Side-chain swaps in an antibody Fv against UPF0102 protein HMPREF1141_3083

The target is UPF0102 protein HMPREF1141_3083 from Eubacteriales: MDNHSGKTGETYVADLLEQRGCRILCRNYHSRFGEIDIIAQDGGYLVFVEVKTRGKRCFGVPQEAVTASKRRKLILTASQYLSEHDSGLQPRFDVAVVRTDEAEQVVLTEYFENAFDAEGCFA

The starting Fv, numbered sequentially along each chain (H: heavy, L: light; target residues take no prefix): VH: QVQLQESGPGLVKPSQTLSLTCSFSGFSLDTYERVVGWIRQPSGKGLEWLAHIWYSGKEKYNPSLKSRLTISKDTSKNQVSLKITSVTAADTAVYFCAHIKIFSRSLDYWGQGTLVTVSS VL: DIQMTQSTSSLSASVGDRVTITCRASQSIHNSLNWYQQKPGKAVKLLIYYASKLQSGVPSRFSGSGSGTDYTLTISSLQQEDFATYFCQQGFGSPITFGQGTKLEIK

A model of the two together, with the target as the first chain:
């Protein structure tokens, strides 16, 4: 049992990804810029997943779920992972939005596949 | 602005080692998103990726040439070097260095290229 | 290795023409396909990355499309400065590999 709702949400999303056929490669990967909650293989993709916990409803667009600053930190941390691991898979950034309901159960409210373009964030 | 420039010997004799240097500006290889690589083009032929090196020092090589290639970096000088051992006439080409985007694996900035001829 | 094939080695066209250049991969590359322009005496220029995304500073007459194994570069209205050799390149697998090029010549 983790003692932080972000970690509970992270485990829920990891389990969901596995049920959908993804392989979890790493969790809580750190760099000096930040952390990536889940790194997974989804077919031909190497997927970097940010799990965001909210006390309210979904956002509607990916930009509202992850700030420009957080996107840059995720990209820099993913770059470190790629430099340390030899992968032929196509990188992709996803954002999972979860909340805890009144029964303290984690619920996925939104899942943004390919939530932002990493190349555009540096241009 | 990002710029890269190759330098090399121009002429190398068969069986010798070809040494190339890429000098670049506008970025440093001490940042996590930076990769520099080498590509060559024989006259009238297609492009062949040779090797690249990450800011971390991790190296990747074209498997067909791996036993003859060594890539290295000198971050303080903003330089990346390539050595090719035991050269033959088949190694005659224009050699380019380029910055490589980690995620798309696109080569977004290239040098002008340097011709290396392998001849007796 | 993933082979990249550009079936046309040379094209002739006139200023103002719409031009399409094709590229085929020996296996699916999941849109990890980049396009380049090469002119004699100049540095190679990235045009398109991820099959369809326009590189910063590249004119909007250039566009890319395709999926799976089949990809195209389109120039919607050819300009004088567009006469060059064009290469595709896959970034999905290792090693990175290129098509053999398509030379676009003035008619």
């Amino acid at each position: 049992m983790d003692n932080h709702s972000g970690k509970t949400g992270e485990t829920y999303v990891a389990d969901l990804l596995e049920q959908r056929g993804c392989r979890i490669l790493c969790r809580n990967y750190h760099s000096r810029f930040g952390e990536i909650d889940i790194i997974a293989q989804d077919g031909g993709y190497l997927v970097f997943v940010e799990v965001k916990t909210r006390g309210k409803r979904c956002f509607g667009v990916p930009q509202e779920a992850v700030t420009a600053s957080k996107r840059r930190k995720l990209i820099l941390t993913a770059s470190q992972y790629l430099s340390e691991h030899d992968s032929g898979l196509q990188p992709r950034f996803d954002v999972a939005v979860v909340r805890t309901d009144e029964a303290e159960q984690v619920v996925l409210t939104e899942y943004f596949e390919n939530a932002f373009d990493a190349e555009g964030c540096f241009a | 602005q990002v710029q890269l420039q190759e330098s090399g010997p121009g002429l190398v004799k068969p069986s010798q080692t070809l040494s190339l240097t890429c000098s670049f500006s506008g970025f440093s290889l001490d940042t996590y998103e930076r990769v520099v690589g080498w590509i060559r083009q024989p006259s009238g032929k297609g492009l062949e990726w040779l090797a690249h090196i990450w800011y971390s020092g991790k190296e990747k090589y074209n498997p067909s040439l791996k036993s003859r290639l060594t890539i290295s970096k000198d971050t303080s000088k903003n330089q990346v070097s390539l050595k090719i051992t035991s050269v033959t006439a088949a190694d005659t080409a224009v050699y380019f260095c380029a910055h490589i985007k980690i995620f798309s694996r696109s080569l977004d900035y290239w040098g002008q290229g340097t011709l290396v001829t392998v001849s007796s | 290795d993933i082979q990249m094939t550009q079936s046309t080695s040379s094209l002739s066209a006139s200023v103002g023409d719409r031009v399409t250049i094709t590229c085929r991969a020996s296996q699916s590359i999941h849109n990890s396909l980049n396009w380049y322009q090469q002119k004699p005496g100049k540095a190679v220029k990235l045009l398109i990355y991820y099959a369809s995304k326009l590189q910063s500073g590249v004119p909007s007459r250039f566009s890319g499309s395709g999926s799976g194994t089949d990809y195209t570069l389109t120039i919607s209205s050819l300009q004088q400065e567009d006469f060059a050799t064009y290469f595709c390149q896959q970034g999905f697998g290792s090693p990175i590999t290129f098509g053999q090029g398509t030379k676009l010549e003035i008619k």

Nothing here is measured in an experiment: both the structures and the effects on binding are computational predictions.

1. Binding-wise, the H:K58F variant is predicted to be essentially unchanged. In CDR-H2, the lysine only grazes S83 on a target helix, while phenylalanine packs against it. A small polar serine may offer an aromatic ring little reward. The starting design remains the template, the best design so far, on which the next swap is made.

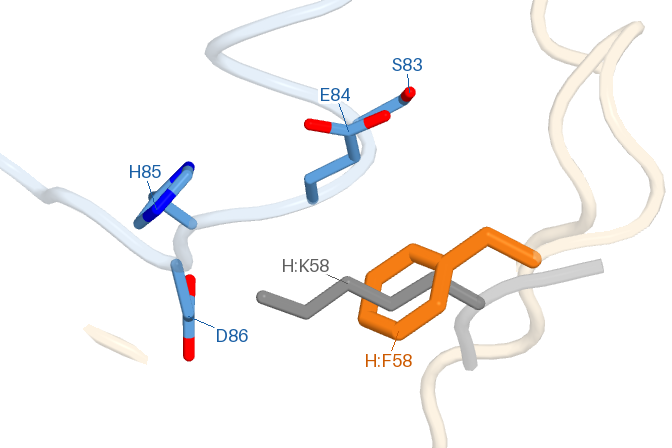
H:K58F with the old side chain in gray, the new one in orange, and target residues S83, E84, H85 and D86 in blue. Throughout, dashed lines are the polar contacts of just the one model drawn; the text goes by what most predictions agree on, which may be fewer bonds.

2. With H:Y55F, affinity for the target is expected to stay put. This CDR-H2 tyrosine brushes S79 and Q80 on the same helix. Without its hydroxyl, the ring settles against S79 and S83, but the closer fit brings no clear benefit, and the template stays.

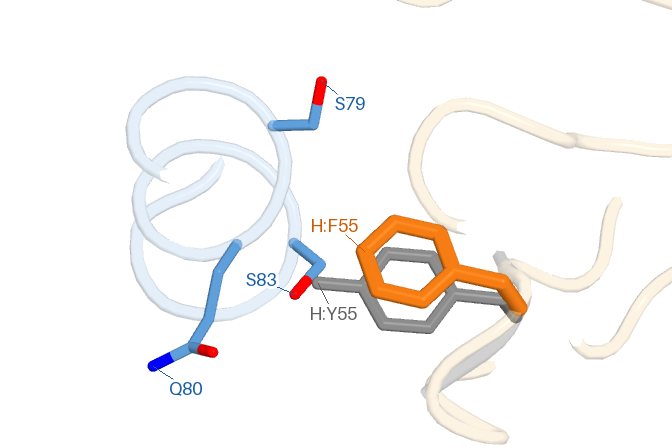
H:Y55F beside target residues S79, Q80 and S83.

3. The H:S56N variant is a keeper, predicted to bind the target better. Also in CDR-H2, the serine hardly reaches S83, whereas the longer asparagine hydrogen-bonds to it. That polar pairing plausibly explains the gain, even though E119 loses a backbone hydrogen bond from H:F103 and packing from L:Y49. This variant becomes the template.

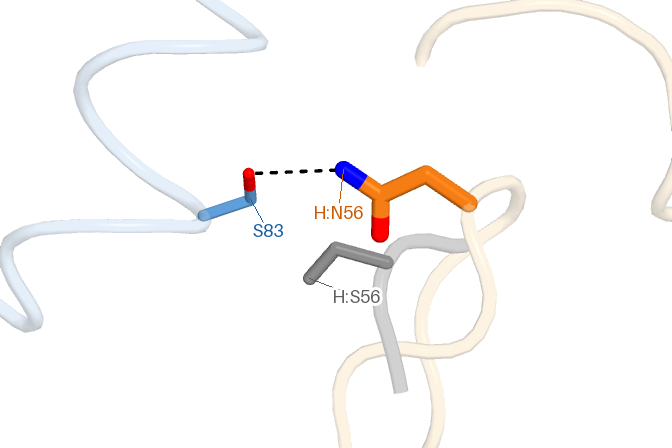
H:S56N beside target residue S83.

4. Retried on the new template, H:Y55F leaves modelled binding about the same. Light contacts with L76, S79 and Q80 give way to packing on S79, and L:Y49 regains its contact with E119. The hydroxyl again seems dispensable, but the swap is not kept.

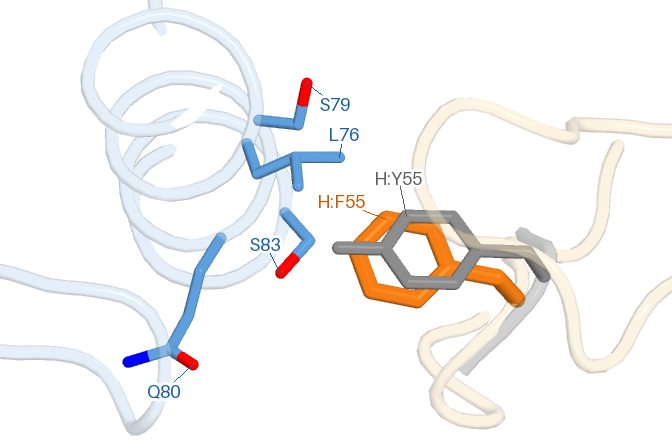
H:Y55F with target residues L76, S79, Q80 and S83.

5. With H:W54Y/H:Y55F, affinity is predicted to increase. In CDR-H2, H:W54 lies against L82 and S83, while the smaller H:Y54 keeps only S83. Next door, H:F55 turns glancing contacts into packing on S79 and Q80, and elsewhere H:R105 loses its hydrogen bond to the S87 backbone. Since H:Y55F alone is neutral on this template, the gain seems to need H:W54Y, either by itself or because the two rings fit better together. Both swaps enter the template.

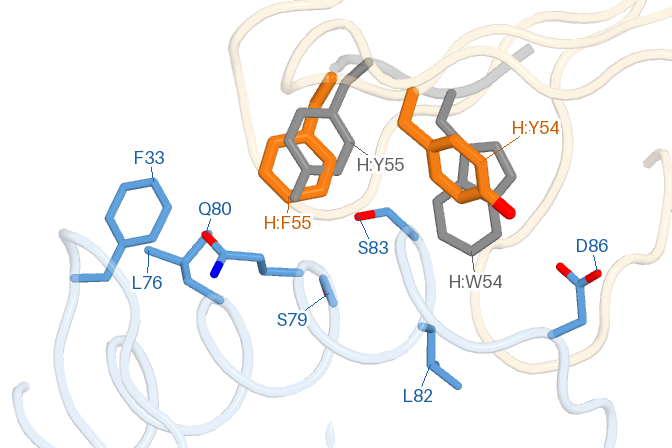
H:W54Y/H:Y55F with target residues including S79, Q80, L82 and S83.

6. The H:Y54N/L:S94N variant is one to drop, with weaker predicted binding. H:N54 only skims S83, where the tyrosine rests firmly. In CDR-L3, L:N94 turns a faint contact with D86 into a hydrogen bond. Elsewhere, H:K58 loses the packing on S83 that it has in the template, and H:Y32 moves from R72 to F33. Losing the ring may cost more than the new bond returns, though neither swap is tested alone.

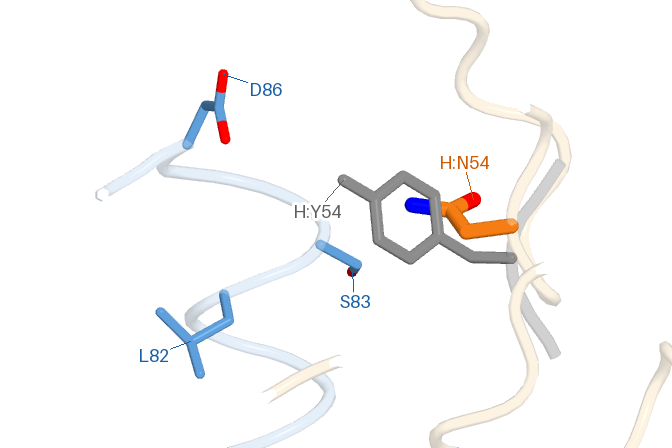
H:Y54N with target residues L82, S83 and D86.

7. In predicted binding, the H:I102M variant is impaired. Both side chains at this CDR-H3 position pack against S79 and L82, so their contacts do not explain the loss. Branched isoleucine may fit the helix surface better than long, flexible methionine does. The template keeps H:I102.

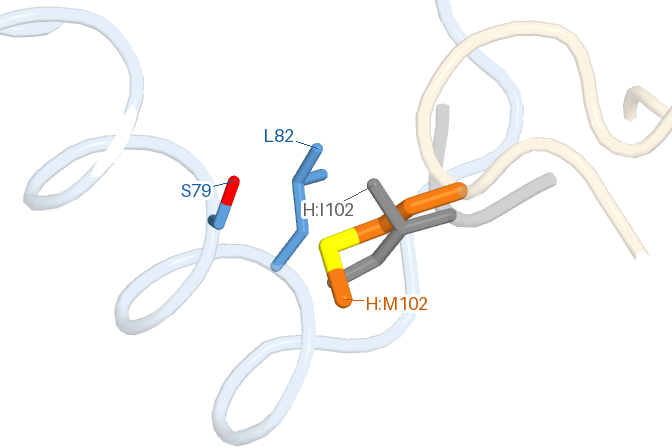
H:I102M beside target residues S79 and L82.

8. With H:I102Y, affinity is expected to fall sharply. Isoleucine sits against S79 and L82, but the tyrosine variant cannot be placed reliably on the target, so its contacts are unknown. The ring may be too bulky for this spot, and the swap is discarded.

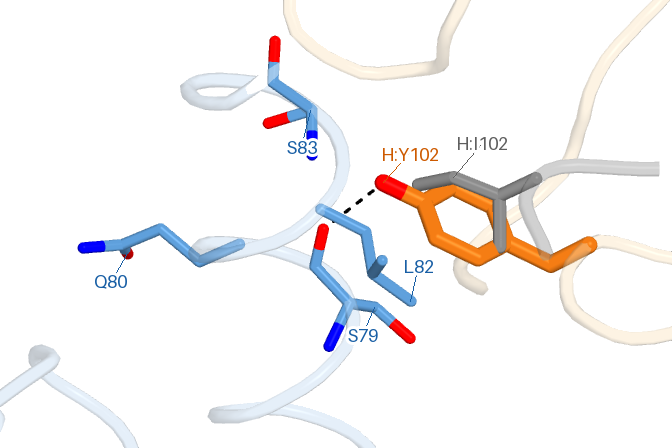
H:I102Y with target residues S79, Q80, L82 and S83.

9. The H:F55W/H:N56S variant is dropped, as it is computed to bind worse. Tryptophan keeps the packing on Q80 but not S79, and the return to serine gives up the hydrogen bond to S83. H:Y32 leaves R72 for R32 and F33, and H:K58 eases off S83. Undoing the helpful swap of variant 3 probably contributes, while the tryptophan's share is uncertain.

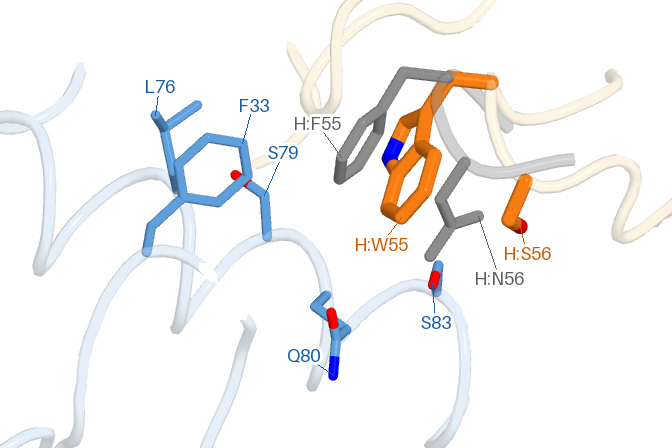
H:F55W/H:N56S with target residues F33, L76, S79, Q80 and S83.

10. Binding-wise, the H:I102F variant is predicted to be severely impaired. As with tyrosine, no trustworthy pose emerges to compare with isoleucine's fit against S79 and L82. Phenylalanine has no hydroxyl, which points to the ring's size or shape as the shared problem. The template is unchanged.

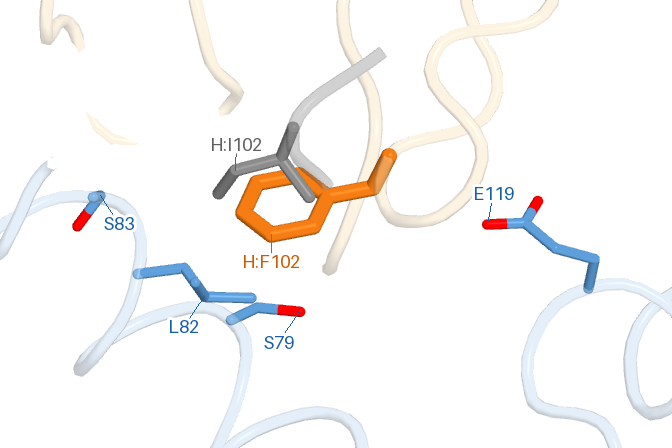
H:I102F with target residues S79, L82, S83 and E119.

11. With H:R105H, modelled affinity decreases. This CDR-H3 arginine makes only glancing contact with D86 and S87, and histidine is similarly loose beside S87 and G88. H:Y32 again trades R72 for F33, and H:K58 loses its packing on S83. The contacts give no clear cause, though a positive charge near acidic D86 may be useful. Arginine stays.

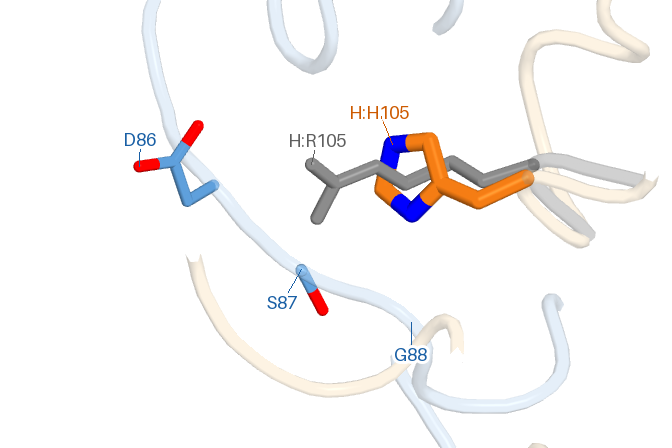
H:R105H beside target residues D86, S87 and G88.

12. The L:H30Y variant is a keeper, with stronger predicted binding. In CDR-L1, histidine rests on L89, whereas tyrosine lies against G44 and Y45. An exposed glycine backbone and an aromatic neighbor plausibly suit the larger ring. The heavy chain adjusts too: H:Y32 leaves R72 to pack on F33 and hydrogen-bond to Q80, H:E33 exchanges packing on F122 for a salt bridge with R72, and H:K58 loosens from S83. The benefit may therefore be spread across the interface. This is the new template.

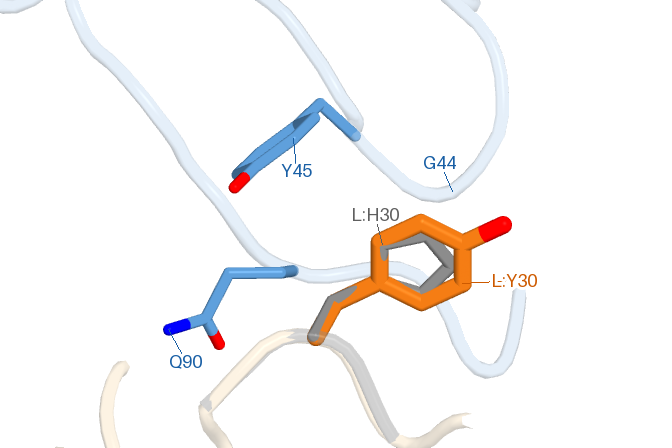
L:H30Y, with the old binder laid onto the new pose, beside target residues G44, Y45 and Q90.

13. On this template, H:K58F leaves predicted binding much as it is. Lysine brushes S83 and E84, and phenylalanine packs against both. As in variant 1, covering this polar patch with a hydrophobic ring seems to earn nothing, so lysine remains.

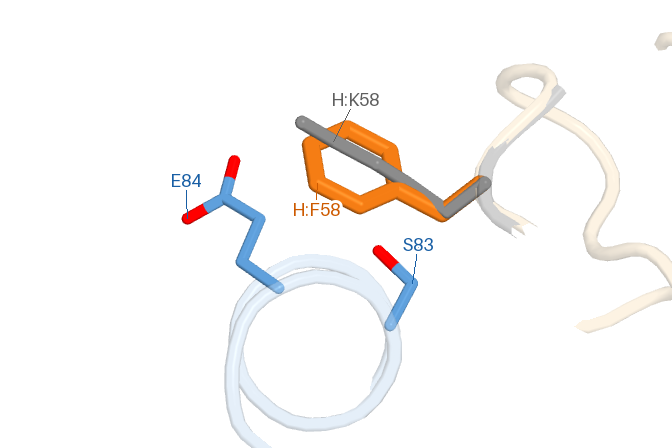
H:K58F beside target residues S83 and E84.

14. With H:Y32D/H:F55W, affinity is expected to decrease. In CDR-H1, H:Y32 packs on F33 and L76 and hydrogen-bonds to Q80, while the short aspartate finds no lasting contact. H:W55 adds Q80 to the S79 and S83 contacts of H:F55, and the H:E33 salt bridge moves from R72 to R32. Losing the tyrosine is a plausible cause, but H:F55W is never tested alone. Neither swap is kept.

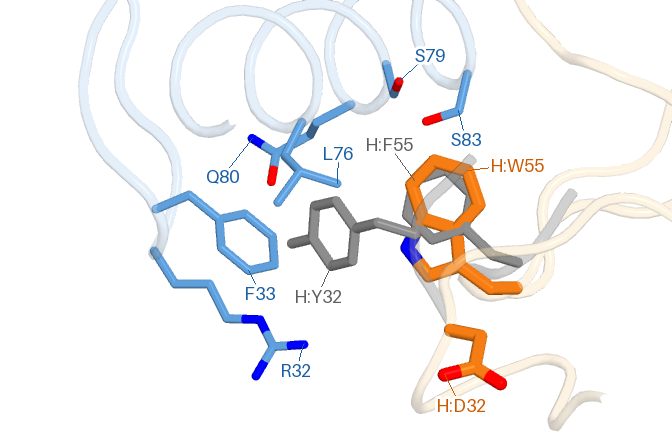
H:Y32D/H:F55W with target residues R32, F33, L76, S79, Q80 and S83.

The best design overall is variant 12, which carries H:W54Y/H:Y55F/H:S56N/L:H30Y. Its interface is modelled with confidence, and it is predicted to bind far better than the start.

Its sequence is: VH: QVQLQESGPGLVKPSQTLSLTCSFSGFSLDTYERVVGWIRQPSGKGLEWLAHIYFNGKEKYNPSLKSRLTISKDTSKNQVSLKITSVTAADTAVYFCAHIKIFSRSLDYWGQGTLVTVSS VL: DIQMTQSTSSLSASVGDRVTITCRASQSIYNSLNWYQQKPGKAVKLLIYYASKLQSGVPSRFSGSGSGTDYTLTISSLQQEDFATYFCQQGFGSPITFGQGTKLEIK

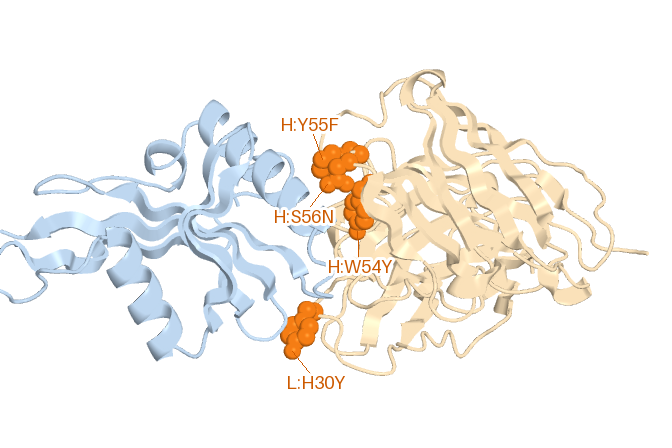
The final complex, with the target in pale blue, the binder in pale orange, and the side chains changed by H:W54Y/H:Y55F/H:S56N/L:H30Y as orange spheres.

For this target, the predictions favor a close fit along the helical stretch from R72 to E84. CDR-H3 supplies the hydrophobic center: compact, branched H:I102 lies on S79 and L82, and H:F103, never varied here, spans I75, A78, S79, L82, P91, F93 and A118. In CDR-H2, the favored combination is single rings at H:Y54 and H:F55, with an amide at H:N56 to hydrogen-bond to S83.

Around that center, the models favor tyrosine at L:30 against G44 and Y45, and probably at H:32 against F33, L76 and Q80. Untested supporting contacts include L:F92 on G44, G88 and L89, L:S32 and L:Y50 at Q90, and salt bridges from H:E33 to R72, H:K60 to D86 and L:K53 to D117.

The predictions argue most strongly against phenylalanine or tyrosine at H:102, and also against methionine there or histidine at H:105. Tryptophan at H:55 and small polar residues at H:32 or H:54 are suspect, though seen only in paired swaps. Extra aromatic packing from H:58 onto polar S83 and E84 brings no predicted gain.